Mutating a minibinder against a Meloidogyne deaminase domain protein

The target is a CMP/dCMP-type deaminase domain-containing protein from Meloidogyne.

Target sequence: MTSDLLFINESFRLAQKAYDLQEVPVGCVFVFDGLIIGRGHNEVNKTKNPTRHAEFVAIDQANDWCCENGKDFQEVMEQTTVYVSLEPCIMCSSALYQLKIKRLLFGAKNLRFGGI

Starting sequence of the minibinder: QSIRHRAYGILFEFMKEFFEFSESASPARLAKGYAMNERIMDALDEVMETDTEASLEKARALANEFKEFAQ

Folding the sequences together gives this model.
């Protein structure tokens, strides 16, 4: 199993958690130097907060990881691959672009999903 | 389970199937797969808007069509 398969499957496991919680089944992992430094699943309905998409939850964790490990966030992001079960929405895609992440892999394209 | 939750199930299975399909698909098959992806997402959006069994069954049929195509 390639490392890409390992990490995309982790995003699907997180998506399963979101599904079990009656959320849109989106899971996301940030991987730096072979390590998962951020994990998130969709929490929008639970938190009543539209910024609690899987991607933003994972970004918050990756930022915490950088602080805890004495790493520069921007430098880490530029070497980070992001895996997400569904193509990020416009808001999340813009955030990832601004972070200059190294690479993005996702399961299916997301044109628009009502209710988000 | 609610109609919305069942739609999330359709979406989740489709995401996993599409990733697996895309790993080895030729450019021609991938182009058709993307077209089917678009129709499925449109159908799921209709489920969210209408909250009806009819819209859910349409989305399920399109997802099954993709499953057959991807084999």
């Amino acid at each position: 199993m390639t490392s890409d398969l390992l990490f995309i499957n982790e995003s699907f496991r997180l998506a399963q958690k979101a599904y079990d919680l009656q959320e849109v089944p989106v899971g996301c992992v940030f991987v730096f130097d072979g390590l998962i430094i951020g994990r998130g699943h969709n929490e929008v309905n639970k938190t009543k907060n539209p910024t609690r998409h899987a991607e933003f939850v994972a970004i918050d964790q990756a930022n915490d990881w950088c602080c805890e490990n004495g790493k520069d966030f921007q430098e880490v992001m530029e070497q980070t691959t992001v895996y997400v079960s569904l193509e990020p929405c416009i808001m999340c895609s813009s955030a990832l672009y601004q972070l200059k992440i190294k690479r993005l892999l996702f399961g299916a394209k997301n044109l628009r999903f009502g209710g988000i | 389970q609610s109609i919305r939750h069942r739609a999330y199930g359709i979406l989740f299975e489709f995401m996993k199937e599409f990733f697996e399909f895309s790993e080895s698909a030729s450019p021609a098959r991938l182009a058709k797969g993307y077209a089917m992806n678009e129709r499925i997402m449109d159908a799921l959006d209709e489920v969210m808007e209408t909250d009806t069994e009819a819209s859910l069954e349409k989305a399920r049929a399109l997802a099954n069509e993709f499953k057959e195509f991807a084999q």

All structures and binding effects described here are predicted by computation; none is measured in a laboratory.

The first mutant carries F19I and D45E, which together are expected to weaken the complex greatly. In the parent sequence, meaning the best design so far, Phe19 of the binder's first helix rests against target Ile8, Phe12 and Gly107, while Asp45 of its second helix only grazes target Arg112, Phe113 and Gly114. The mutant has no reliable bound structure. The shorter, branched isoleucine may fill the ring's space poorly, but this mutant cannot separate the two changes. Neither is kept.

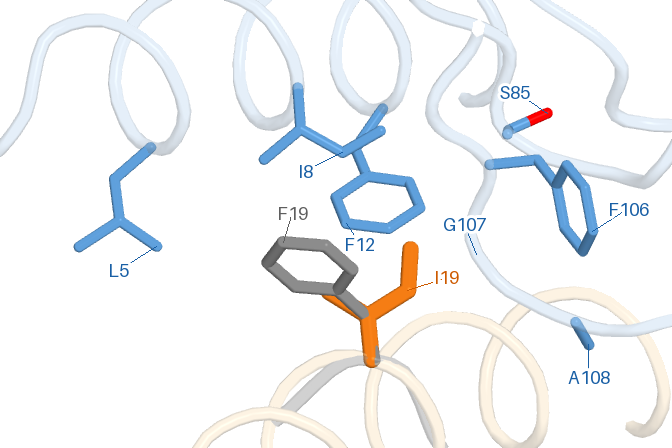
F19I, laid onto the starting design's pose near target Ile8, Phe12 and Gly107, with the old side chain gray, the new one orange and target residues blue. Only one of the repeated predictions is pictured each time, with dashes for its possible hydrogen bonds; the discussion ignores those that don't recur across predictions.

Bearing the F12L mutation, the binder is predicted to bind more strongly. Its Phe12, in the first helix, lies against target Phe12, Ala15, Gln16 and Pro25. Leucine gives up the contact with target Phe12, keeps the others and gains Tyr19. A compact aliphatic side chain probably fits this largely nonpolar surface better than a broad ring. This mutant becomes the parent sequence.

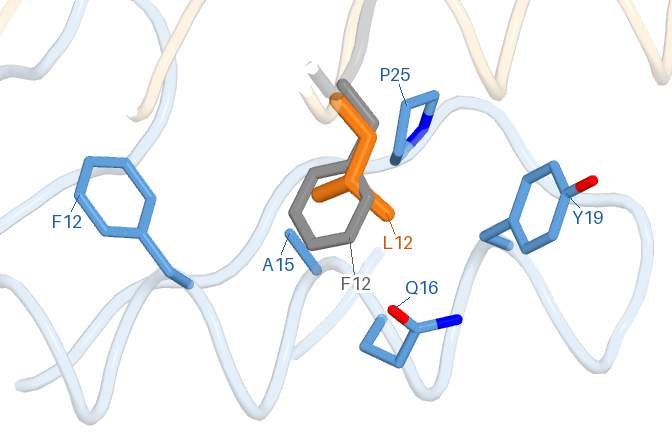
F12L beside target Phe12, Ala15, Gln16, Tyr19 and Pro25.

Here L11F and E38R are examined. Predicted binding is sharply diminished by the pair. Binder Leu11 sits against target Pro25, Leu86 and Phe113, and binder Glu38 against target Leu111; the mutant cannot be placed on the target with confidence. Phenylalanine may crowd the leucine's site, and arginine brings positive charge toward a target loop that already holds Lys109 and Arg112. Either could be responsible, and both are discarded.

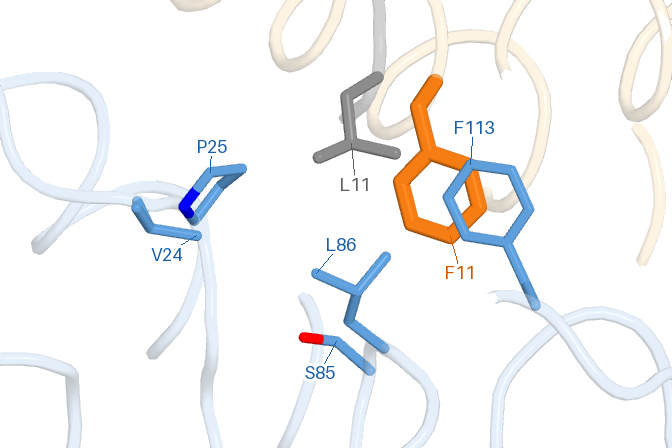
L11F among target Val24, Pro25, Leu86 and Phe113.

Note that M41F is expected to weaken the complex. Met41, in the binder's second helix, contacts target Leu86 and Phe113. Phenylalanine keeps both and also reaches Asn110 and Leu111, so lost contacts do not explain the result. A flexible methionine may follow this surface with less strain than a rigid ring. Met41 stays.

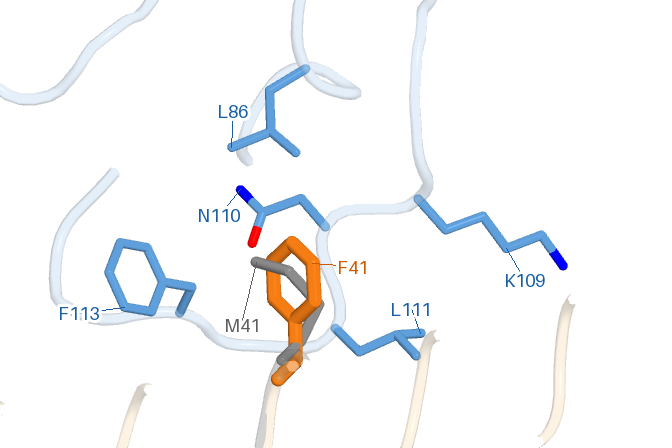
M41F with target Leu86, Asn110, Leu111 and Phe113.

With L11R and F14I, the binder is predicted to bind far less strongly. In the parent sequence, Leu11 covers the nonpolar patch around target Pro25 and Leu86, and Phe14 leans on target Ala108. No dependable complex is obtained for the mutant. Burying a charge in that patch is likely to be costly, and isoleucine may fall short of Ala108, although the two effects cannot be told apart. The parent sequence stands.

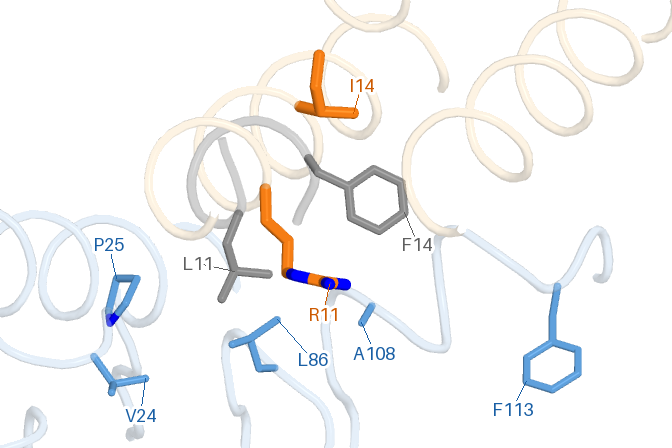
L11R and F14I near target Pro25, Leu86, Ala108 and Phe113.

The next mutant combines M15N and N37F. Modelled binding is greatly reduced. Binder Met15 reaches target Pro25, Ser85 and Leu86, while binder Asn37 lies against target Lys109 and hydrogen-bonds to its backbone. The mutant's position on the target is uncertain. Plausibly each site receives the opposite of what suits it: a short polar group replaces a long nonpolar one, and a ring unable to hydrogen-bond replaces an amide. The pair is dropped.

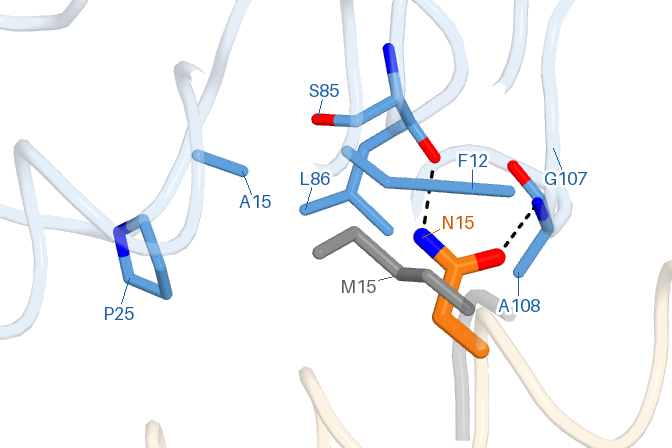
M15N near target Pro25, Ser85 and Leu86.

K16G is expected to make the complex weaker. Lys16, in the binder's first helix, lies against target Phe12, which glycine hardly reaches. The hydrocarbon stem of a lysine can cover an aromatic ring, and glycine also tends to destabilize helices, so the loss may have two sources. Lys16 is retained.

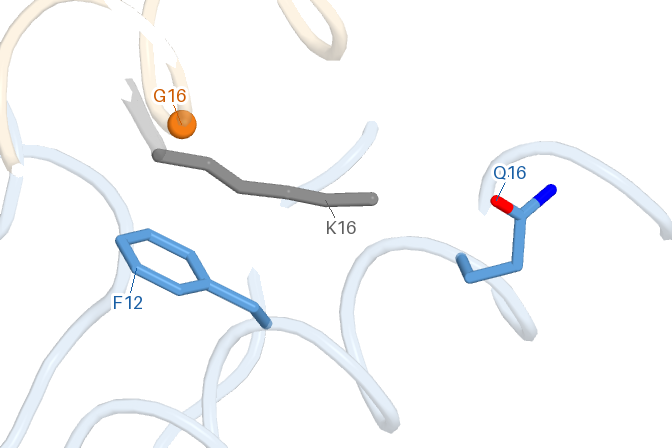
K16G beside target Phe12 and Gln16.

Bearing G9I, the binder is predicted to bind much less strongly. Its Gly9 makes only glancing contact with target Tyr19, yet the mutant yields no convincing bound arrangement. The glycine's value probably lies in the room it leaves: a bulky side chain here could collide with the tyrosine and hold the first helix away. Gly9 remains.

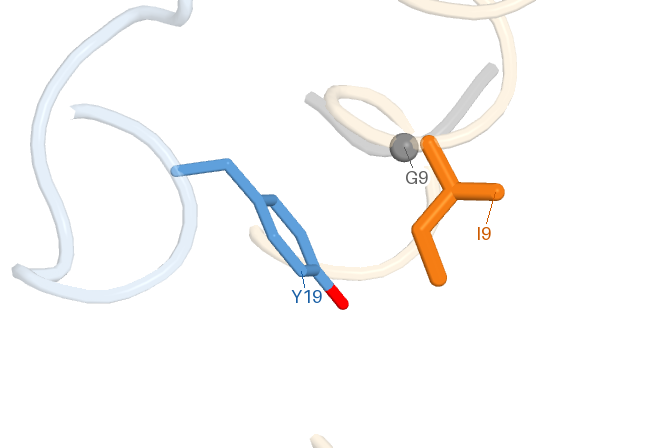
G9I facing target Tyr19.

Here Y34F is examined. Predicted binding is severely diminished by it. Tyr34, in the binder's second helix, rests on target Lys109, and phenylalanine does the same, so the contacts do not account for so large an effect. Since only a hydroxyl is removed, a polar group may be preferred beside the charged lysine. The mutation is not kept.

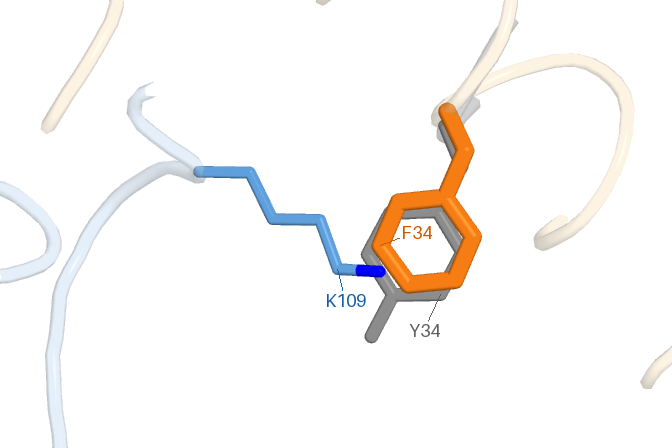
Y34F beside target Lys109.

Together, L12M and E38D are expected to weaken the complex. Like the leucine it replaces, binder Met12 meets target Ala15, Gln16, Tyr19 and Pro25, and binder Asp38 still touches target Leu111. The unchanged partners offer no explanation. Methionine's greater flexibility or aspartate's shorter reach might make the fit less favorable. The parent sequence is unchanged.

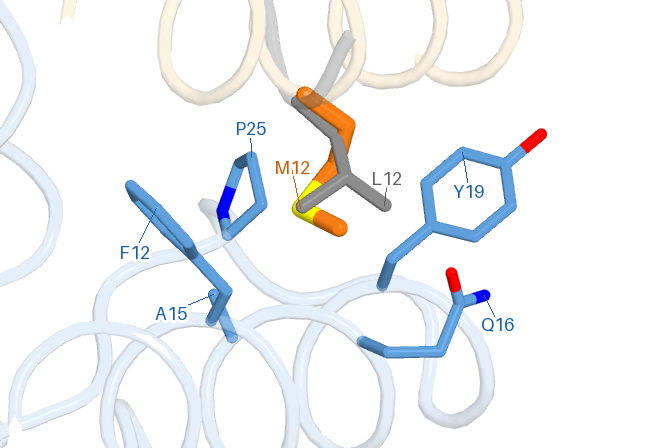
L12M against target Ala15, Gln16, Tyr19 and Pro25.

Carrying K16T and N37D, the binder is predicted to bind less strongly. Its Thr16 still contacts target Phe12, and its Asp37 keeps both the packing and the backbone hydrogen bond with target Lys109. Elsewhere, however, binder Met41 loses touch with target Leu86. This suggests a small shift in how the binder sits, which cannot be assigned to either mutation. Both are set aside.

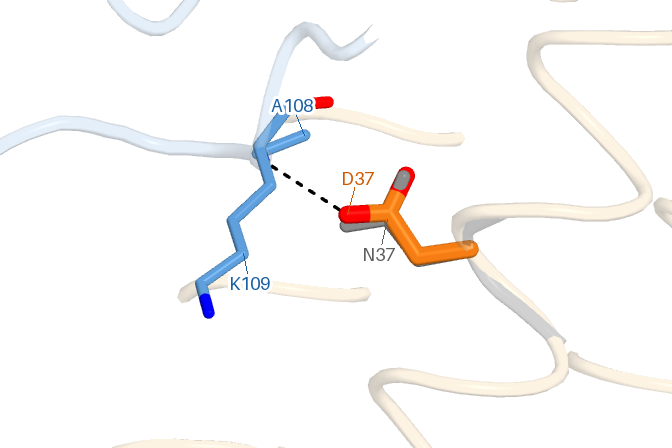
N37D beside target Ala108 and Lys109.

The following mutant pairs G9H with N37Y. Computed binding falls steeply. The binder's close approach to target Tyr19 at Gly9 and its hydrogen bond from Asn37 to the target Lys109 backbone give way to an unreliable model. Histidine may clash as isoleucine appears to, and tyrosine may be too large to take the amide's place. Neither is carried forward.

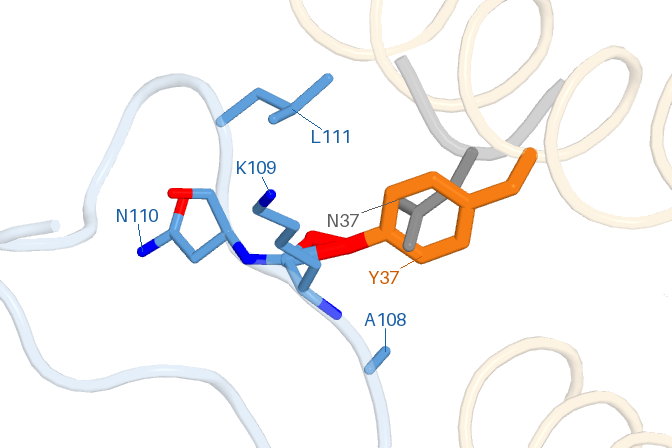
N37Y near target Ala108, Lys109, Asn110 and Leu111.

G9Q with M15Y is expected to weaken the complex greatly. These mutations enlarge the binder opposite target Tyr19 and at the methionine's site on target Pro25, Ser85 and Leu86, and no trustworthy bound structure results. Isoleucine, histidine and glutamine at position 9 all accompany this outcome, consistent with a lack of space, though tyrosine may also crowd position 15. The parent sequence is retained.

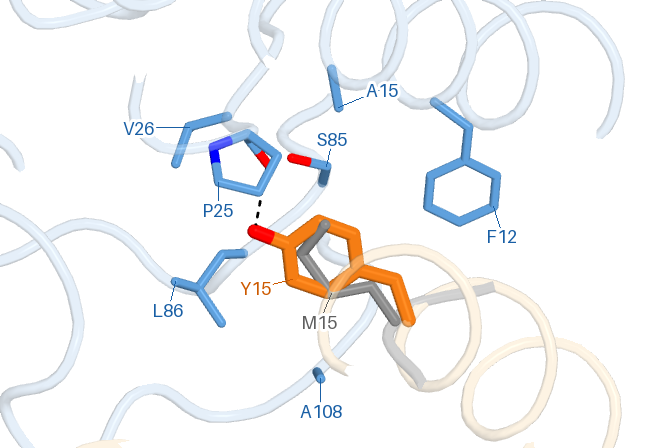
M15Y among target Phe12, Ala15, Pro25, Ser85 and Leu86.

Bearing Y34E and D45E, the binder is predicted to bind more strongly. Where its Tyr34 simply rested on target Lys109, Glu34 forms a salt bridge. Binder Glu45, like the aspartate before it, only brushes target Arg112 and Phe113, but the unmutated binder Asp42 now lies against Arg112 and makes a salt bridge with it. Matching acids to this basic loop probably underlies the gain, though neither mutation is tested alone. The result fits a preference for a polar group at position 34, and the tolerance of D45E here makes F19I the likelier cause of the first mutant's loss. This mutant becomes the parent sequence.

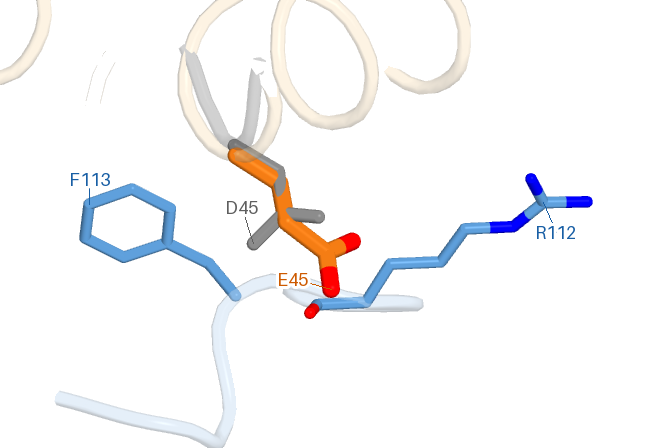
D45E near target Arg112 and Phe113.

Here E23L and E38D are examined. Predicted binding is essentially unaffected. Binder Glu23 has no lasting contact with the target, and leucine just grazes target Leu5, while Asp38 largely withdraws from target Leu111. Elsewhere, binder Met15 gains target Ala108, and binder Glu34 trades its salt bridge with target Lys109 for simple packing. These gains and losses may cancel, and the parent sequence stays.

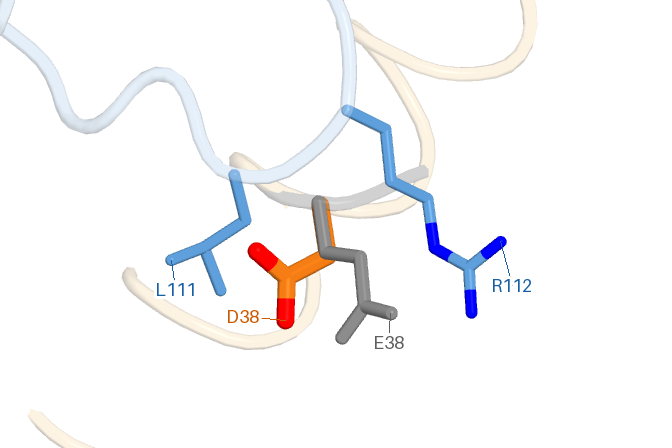
E38D near target Leu111 and Arg112.

E38D combined with T52S is expected to leave the complex about as strong as before. Binder Asp38 exchanges the glutamate's contact with target Leu111 for a salt bridge to target Lys109, and binder Met15 again picks up target Ala108. Position 52, in a binder loop, makes no sustained target contact as threonine or serine. Either acid seems acceptable at position 38, which hints that L12M was the costlier partner earlier, albeit in a different parent sequence. Neither mutation is adopted.

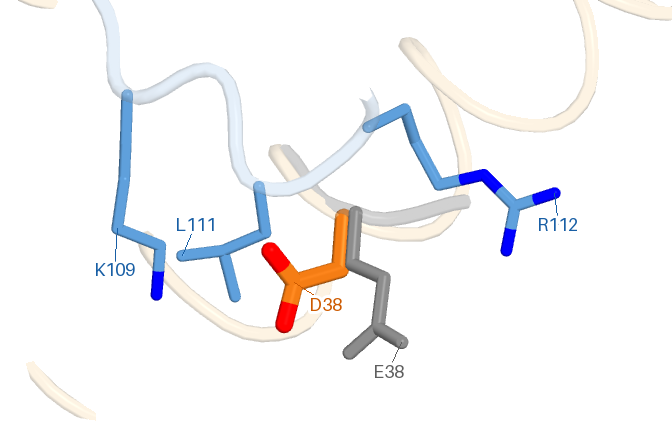
E38D with target Lys109, Leu111 and Arg112.

With E23L alone, the binder is predicted to bind with about the same strength. Leu23, in its first helix, settles against target Leu5, where glutamate had no steady partner. The new hydrophobic contact may be too peripheral to matter, and the mutation is not kept.

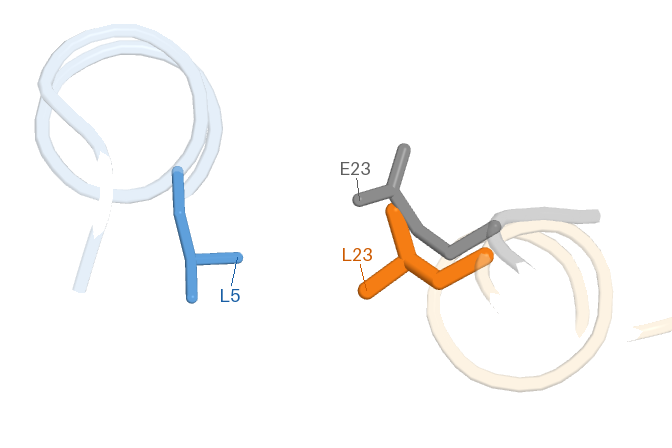
E23L beside target Leu5.

The best design overall carries F12L, Y34E and D45E. It is modelled in a confident complex and is predicted to bind far more strongly than the starting design.

Final sequence: QSIRHRAYGILLEFMKEFFEFSESASPARLAKGEAMNERIMDALEEVMETDTEASLEKARALANEFKEFAQ

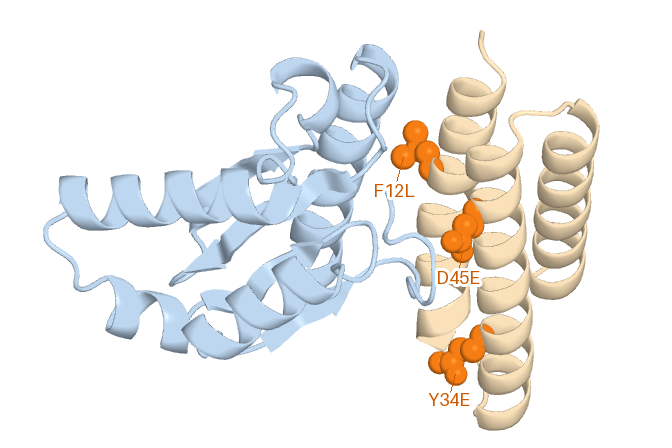
The final complex, with the target pale blue, the binder pale orange and the side chains that differ from the start as orange spheres.

Against this target, the predictions favor a closely fitted nonpolar face on the binder's first helix. Leucine is preferred at position 12, against target Ala15, Gln16, Tyr19 and Pro25, with glycine at 9 leaving room for Tyr19 and lysine at 16 covering target Phe12. Binder Leu11 and Met15 cover target Pro25 and Leu86, Phe14 meets target Ala108, and Phe19 meets target Ile8 and Phe12; these are best retained, although they were changed only in double mutants. Binder Gln1, His5, Tyr8 and Phe18 also contribute contacts but are untested.

On the second helix, the predictions favor acids facing the target's basic loop, with Glu34 at Lys109, Asp42 at Arg112 and either acid at position 38. They also favor keeping Asn37 against the target Lys109 backbone and a flexible Met41 against target Leu86 and Phe113, the latter also covered by binder Leu44 and Met48. They disfavor bulk at position 9, glycine at 16 and phenylalanine at 34 or 41, and, less certainly, rings or polar groups at 11 and 15, rings at 37 and positive charge at 38. Extra contacts alone, as at positions 23 and 41, bring no predicted gain.